# Mutating a nanobody against a YhbY-family protein

The target is a YhbY-family RNA-binding protein from Amygdalobacter. Its site is largely helical, with hydrophobic side chains lying among acidic residues and lysines.

Target sequence: MTSKQRAFLIKLSHTLQANCQIGKAGLVEGNLQQLDAMLDKTELVKANVLPTFDTDLRDLANEIAKDIKAEVVIVIGRKIVFYRHSKELAKKGKALVLPR

Starting nanobody: EVKLVESGGGLVQPGGSLRLSCAASGSDFAKFKMGWYRQTPGKQRDLVADIGLLGVTDYGDSVKGRFTISRDNTKNTVYLQMNSLKPEDTAVYYCYGRELGGPPYWGQGTQVTVSS

In silico complex, binder last:
Amino acid sequence: MTSKQRAFLIKLSHTLQANCQIGKAGLVEGNLQQLDAMLDKTELVKANVLPTFDTDLRDLANEIAKDIKAEVVIVIGRKIVFYRHSKELAKKGKALVLPR
Amino acid sequence: EVKLVESGGGLVQPGGSLRLSCAASGSDFAKFKMGWYRQTPGKQRDLVADIGLLGVTDYGDSVKGRFTISRDNTKNTVYLQMNSLKPEDTAVYYCYGRELGGPPYWGQGTQVTVSS
Repeated sequence: MTSKQRAFLIKLSHTLQANCQIGKAGLVEGNLQQLDAMLDKTELVKANVLPTFDTDLRDLANEIAKDIKAEVVIVIGRKIVFYRHSKELAKKGKALVLPR
Repeated sequence: EVKLVESGGGLVQPGGSLRLSCAASGSDFAKFKMGWYRQTPGKQRDLVADIGLLGVTDYGDSVKGRFTISRDNTKNTVYLQMNSLKPEDTAVYYCYGRELGGPPYWGQGTQVTVSS
């Protein structure tokens, strides 16, 4: 992902609601399945990391991204923005068009 | 906390196959990312394969297409199917597991030796 593409996604993320919660008690298959499904539907997801995670959020973001084949757009405070191209949206002509 | 026990190592000829198993004891197996590393004397542990909570796999470049990782959450077990083995695959193979954001747990290792 280029710096221009990252900046574009960061700008889009400013208007996103954090519709996914990441907590230690709930950071299991179910939470990752929810995040995976949301990425297929929207390509860009903002998640809140609950205070129960006492770890480096950048490292956590990278671990999650690997598990769901996504890219980390930005980590701000306790929020993580993920991006993943959706083949399903692309087939419908609704995938995000990233700048070049 | 989880305890990991590897099995299935041994001596095999080049071109042969082995299946490693790693049994986990603990109620939280489904919360763990599981995987395999290997180590030869005098070198650091190298990633062989890992498998995430959603079944997404990752492989070291030298084993892609030859090794397959899988997991069975009902048996608390992760497997490594090793095909087309080469002498350079000779190593101690370690099972590992970790919760996201948590520390890794390691097994004691199982020796795999590929020699004619």

All structures and outcomes here are computed, so read every effect on binding as a prediction. Residues are numbered sequentially along each chain, without an antibody numbering scheme.

Initially, binder Leu53, Leu54 and Leu100 gather around target Leu32. Salt bridges join binder Lys33 to target Asp67, binder Asp50 and Asp58 to target Lys66, and binder Arg98 to target Glu63.

## Trial 1

Problem: What is the verdict on G52S with L53Y, both in CDR2?

Solution: Detrimental, by prediction. Binder Gly52 originally grazes target Asp67, while Leu53 rests against target Val28 and Leu32. The variant has no reliably modelled position. Crowding is plausible, but either mutation could be responsible.

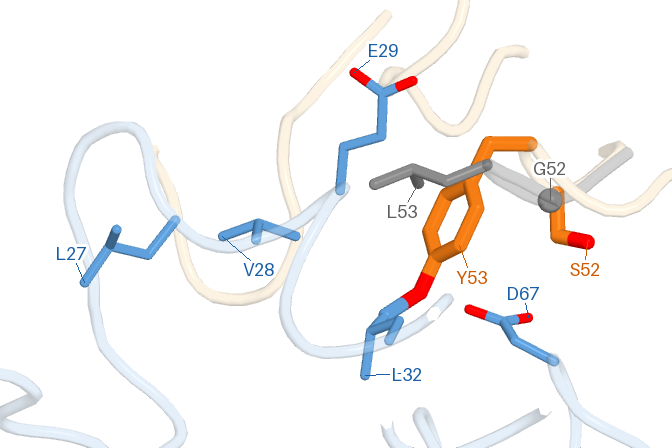
G52S and L53Y near target Val28, Leu32 and Asp67, with old side chains gray, new ones orange and target residues blue. Dashes in these pictures mark polar contacts in a single prediction; the text follows the consensus of the predictions, so the two can differ.

## Trial 2

Problem: Does T57E in CDR2 give better affinity than the starting design has?

Solution: No, predicted affinity is about equal, and the starting design stays. Binder Thr57 only brushes target Lys69, and glutamate finds no lasting partner, which may explain the indifference.

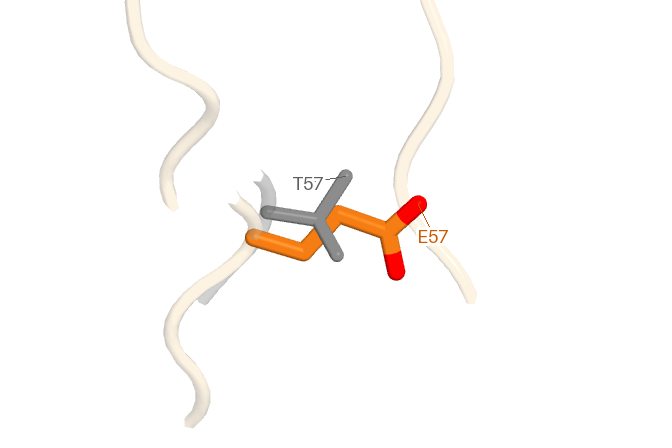
T57E, with no target residue near enough to draw.

## Trial 3

Problem: Sort K31Q in CDR1 into one of three bins: stronger binder, weaker binder or no change.

Solution: A stronger binder is predicted, and K31Q is carried forward. Binder Lys31 simply leans on target Val28, whereas glutamine hydrogen-bonds to the backbone of target Gly26, Val28 and Glu29. Its neutral amide probably suits the backbone groups exposed where a loop enters a helix. Binder Leu100 also trades target Leu27 for Val28, Phe53 and Leu60.

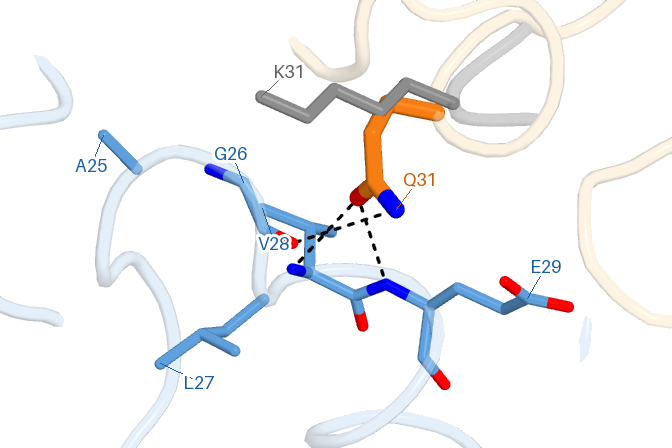
K31Q beside target Gly26, Val28 and Glu29.

## Trial 4

Problem: A variant must at least equal the best design so far. Does K33W in CDR1 clear that bar?

Solution: No, it is predicted to fall far short. Binder Lys33 sits near the like charge of target Lys66, yet replacing it with neutral tryptophan leaves no dependable complex. The large, rigid indole may not fit here.

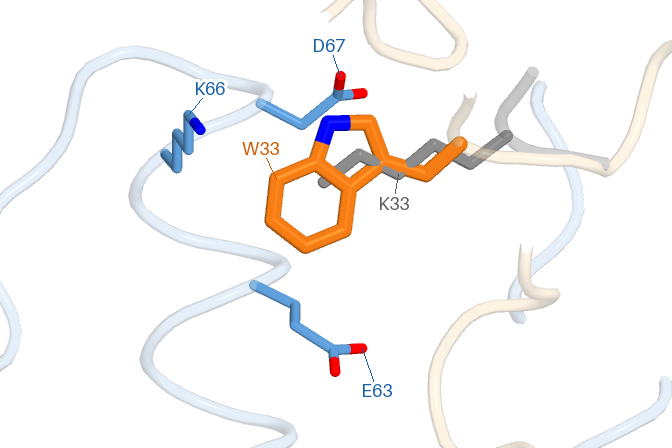
K33W near target Glu63, Lys66 and Asp67.

## Trial 5

Problem: Are D50Y in CDR2 and G101I in CDR3 likely to make the binder stickier?

Solution: No, it is expected to be far less sticky. Binder position 50 exchanges its salt bridge with target Lys66 for a hydrogen bond to Asp67. Binder Ile101 presses on target Leu60 and Glu63, which glycine only skims, and binder Gln31 loses hydrogen bonds. The added bulk may shift the whole binder, though neither mutation is isolated.

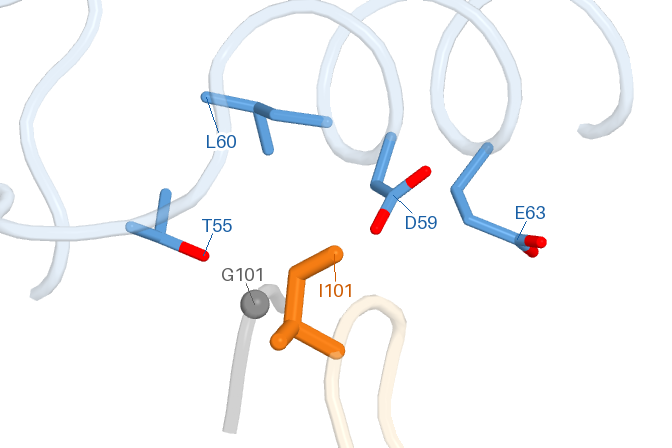
G101I beside target Thr55, Leu60 and Glu63.

## Trial 6

Problem: What is the verdict on D58W in CDR2?

Solution: Neutral in the prediction, so it is not kept. Binder Trp58 still lies against target Lys66 but cannot form aspartate's salt bridge. Either that bridge contributes little, or the ring's packing compensates.

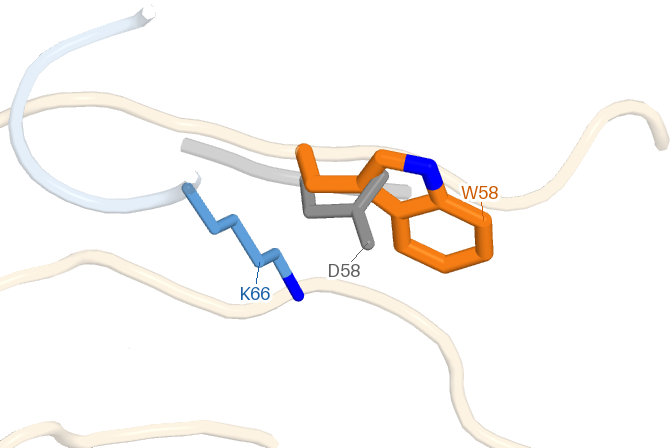
D58W beside target Lys66.

## Trial 7

Problem: Do K33Q in CDR1 and R98Q in CDR3 improve affinity over the best design so far?

Solution: No, predicted affinity is far poorer, and no convincing binding arrangement emerges. Glutamines remove both the like charge near target Lys66 and the charge that pairs binder Arg98 with target Glu63. Losing both positive charges near an acidic stretch is a plausible cause.

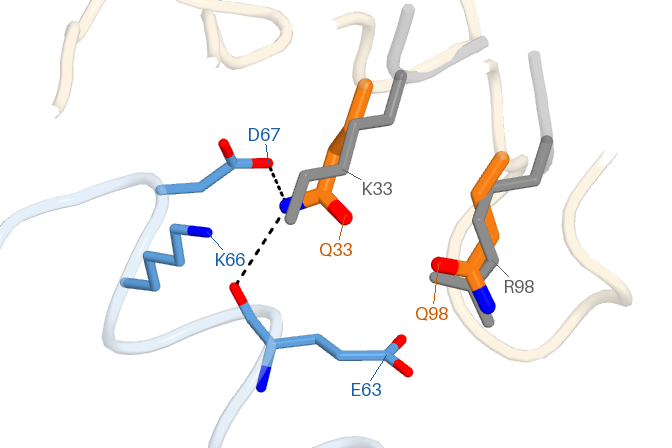
K33Q and R98Q near target Glu63, Lys66 and Asp67.

## Trial 8

Problem: Which bin fits V56N with D58N in CDR2: stronger, weaker or unchanged?

Solution: Weaker, as modelled. Binder Asn56 keeps valine's contacts with target Asp67 and Lys69 and adds a hydrogen bond to the Asp67 backbone, while binder Asn58 loses the bridge to target Lys66. Trial 6 tolerates that loss, so burying a polar amide at 56 may be costly, but the effects are not separated.

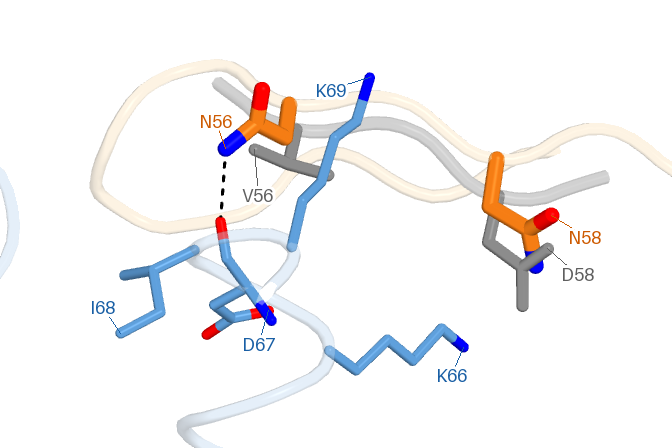
V56N and D58N near target Lys66, Asp67 and Lys69.

## Trial 9

Problem: Does L53S in CDR2 with L100W in CDR3 at least match the best design so far?

Solution: No, its predicted binding falls far short. Binder Leu53 covers target Val28, Glu29 and Leu32, while Leu100 nestles among target Val28, Phe53, Leu60, Glu63 and Ile64. The variant cannot be placed with confidence. Serine may offer too little hydrophobic surface, tryptophan too much bulk, or both.

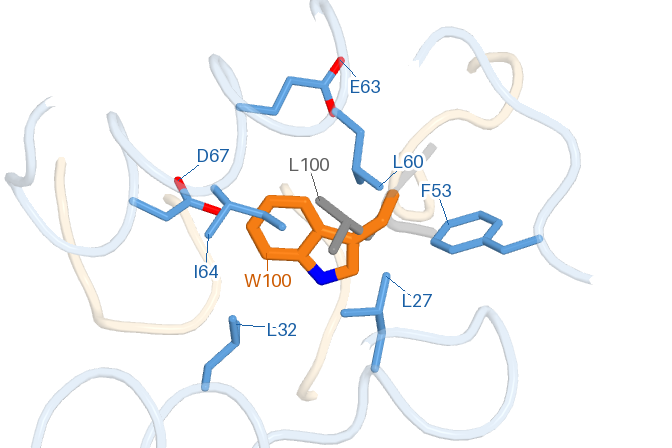
L100W among target Phe53, Leu60, Glu63 and Ile64.

## Trial 10

Problem: Are D58E and L100P likely to make the binder stickier?

Solution: No, the prediction is far less sticky, with no trustworthy structure. Glutamate preserves the charge facing target Lys66, whereas proline shortens the reach toward target Phe53 and Leu60 and constrains CDR3. Chemistry makes proline suspect, though this pair cannot prove it.

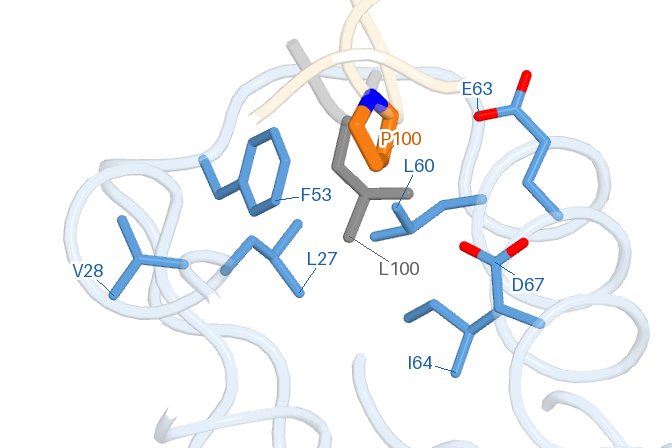
L100P near target Val28, Phe53, Leu60 and Ile64.

## Trial 11

Problem: What is the verdict on L100I?

Solution: Detrimental to predicted binding. Isoleucine keeps target Val28 and Glu63 and picks up Leu32, but loses Phe53, Leu60 and Ile64. New salt bridges from binder Lys33 do not make up the difference. Branching closer to the backbone apparently fits this patch less well, despite similar hydrophobicity.

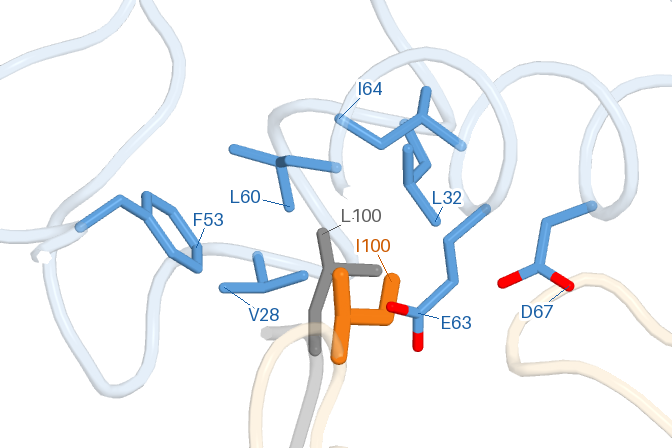
L100I among target Val28, Leu32, Phe53 and Leu60.

## Trial 12

Problem: Does A30L in CDR1 give better affinity than the best design so far has?

Solution: No, computed affinity is poorer. Binder Ala30 hardly reaches target Glu29, and leucine adds only a glancing touch on Val28. Neighbouring binder Gln31 loses its packing against target Gly26 and its hydrogen bond to Glu29, suggesting that leucine disturbs the loop for little return.

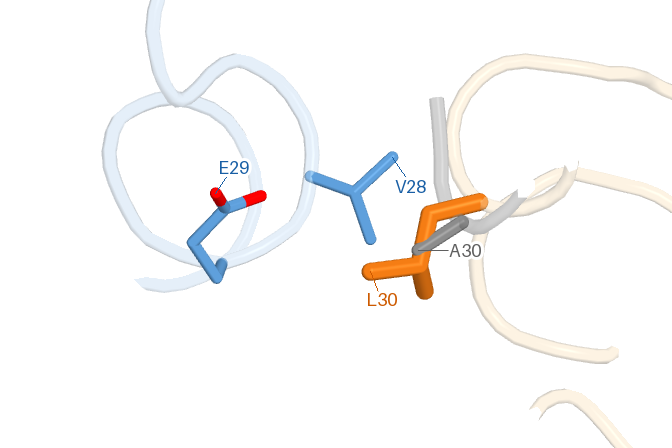
A30L near target Val28 and Glu29.

## Trial 13

Problem: Sort L53Y alone: stronger binder, weaker binder or no change?

Solution: A weaker binder is predicted. Tyrosine retains target Leu32, hydrogen-bonds to Glu63 and makes a backbone hydrogen bond with Asp67, but gives up Val28 and Glu29. The new polar contacts seem a poor exchange for leucine's fit.

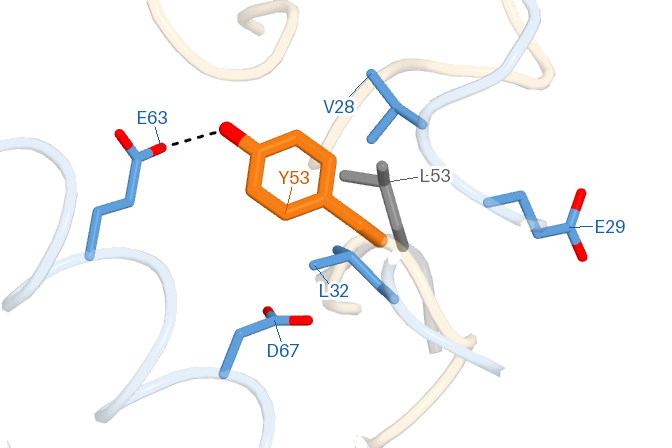
L53Y among target Val28, Leu32, Glu63 and Asp67.

## Trial 14

Problem: Does L53N clear the bar set by the best design so far?

Solution: No, it falls far below in the prediction, leaving the bound geometry uncertain. Asparagine is close to leucine in size but polar, so the surface at target Val28 and Leu32 probably needs a hydrophobic partner.

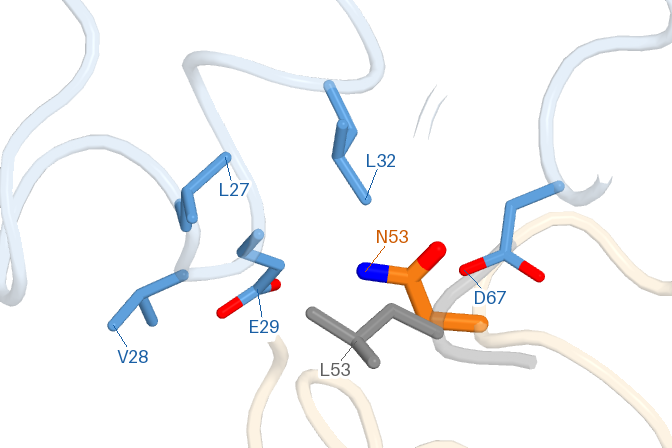
L53N near target Val28, Glu29 and Leu32.

## Trial 15

Problem: Are K33R and R98K likely to make the binder stickier?

Solution: Yes, it is predicted to be stickier, and both join K31Q. Binder Arg33 remains near the like charge of target Lys66, but now packs against it and forms a salt bridge with Asp67. Binder Lys98 preserves the bridge to target Glu63. Arginine's longer reach may help, although the gain belongs to the pair.

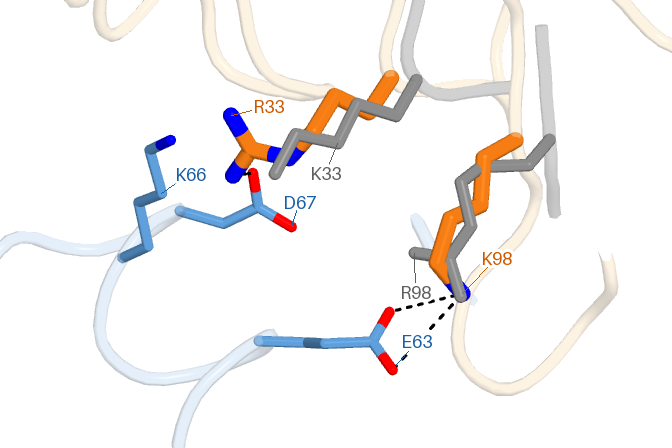
K33R and R98K beside target Glu63, Lys66 and Asp67.

## Trial 16

Problem: What is the verdict on V56Y in CDR2?

Solution: Beneficial, as computed, and it is carried forward. Binder Val56 rests only on target Lys69, whereas tyrosine also reaches Ile68 and Asp36 and hydrogen-bonds to the latter. Its ring plausibly fills spare space while its hydroxyl meets the carboxylate. Binder Thr57 gains a backbone hydrogen bond with target Lys69, and binder Asp58 lets go of target Lys66.

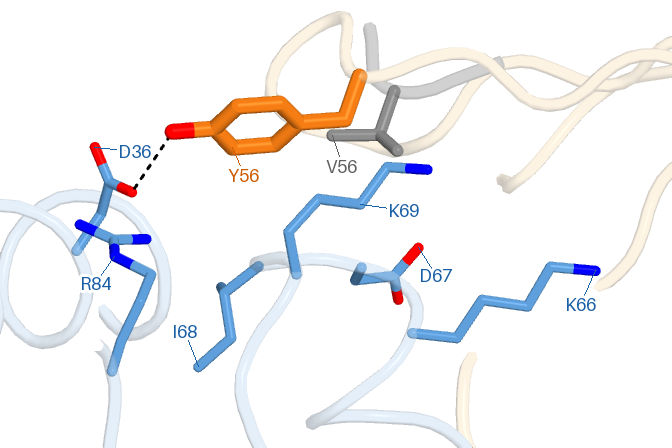
V56Y among target Asp36, Ile68 and Lys69.

## Trial 17

Problem: Does R33Y improve affinity over the best design so far?

Solution: No, predicted affinity is about equal, so binder Arg33 stays. Tyrosine gives up the salt bridge to target Asp67, but contacts both Asp67 and Lys66 and replaces the like-charge encounter with a hydrogen bond to Lys66. Binder Gln31 loses hydrogen bonds too. Gains and losses appear to cancel.

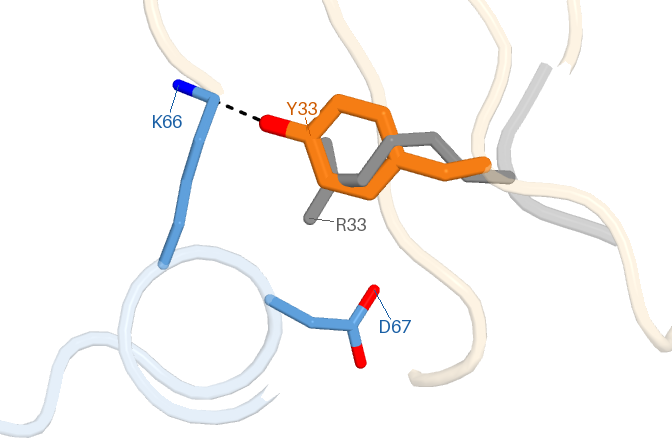
R33Y beside target Lys66 and Asp67.

## Trial 18

Problem: Which bin fits D50R with D58N: stronger, weaker or unchanged?

Solution: Weaker, by prediction. Binder Asp50 and Asp58 now pair with target Lys66 and Lys69 respectively, and their replacements scarcely meet those lysines. Lost charge complementarity is the likely cause, with each mutation's share unknown.

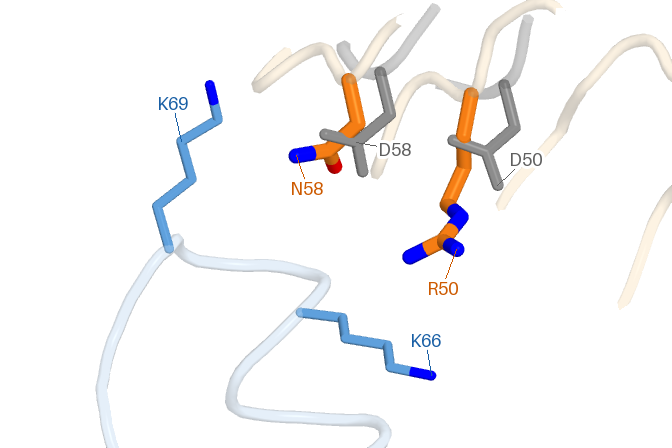
D50R and D58N near target Lys66 and Lys69.

## Trial 19

Problem: Is the L54F variant, changed in CDR2, at least as good as the best design so far?

Solution: No, it is predicted to fall far short. Phenylalanine keeps leucine's contacts with target Leu32, Gln33 and Asp36 and adds Ile68. However, binder Leu53 loses target Glu29 and Leu32, and binder Tyr56 loses its hydrogen bond to target Asp36. The ring seems to displace its neighbours.

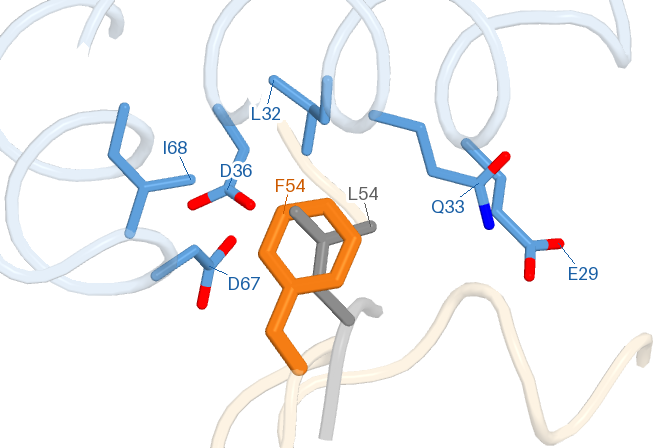
L54F among target Leu32, Gln33, Asp36 and Ile68.

## What this target wants

The best design overall carries K31Q, K33R, V56Y and R98K. It is predicted to bind far better than the start, with moderate confidence in the modelled interface.

Final sequence: EVKLVESGGGLVQPGGSLRLSCAASGSDFAQFRMGWYRQTPGKQRDLVADIGLLGYTDYGDSVKGRFTISRDNTKNTVYLQMNSLKPEDTAVYYCYGKELGGPPYWGQGTQVTVSS

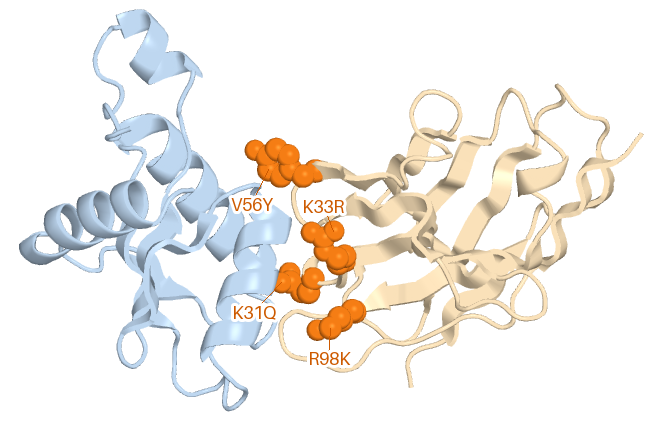
The final complex, with the target pale blue, the binder pale orange and side chains that differ from the start as orange spheres.

The predictions favor leucines at binder positions 53, 54 and 100, covering the surface around target Val28, Leu32, Phe53 and Leu60. Alongside them, they favor glutamine at 31 for the target backbone near Gly26, and tyrosine at 56 for target Asp36 and Ile68.

They also favor complementary charges: binder Arg33 with Lys98, facing target Asp67 and Glu63, and binder Asp50 facing target Lys66, although positions 50 and 98 are only tested in pairs. Tyrosine at 33, glutamate at 57 and tryptophan at 58 are each tolerated without gain.

The predictions argue against reshaping the leucines or making them polar, placing leucine at 30 or tryptophan at 33, and removing both positive charges at 33 and 98 or both negative charges at 50 and 58.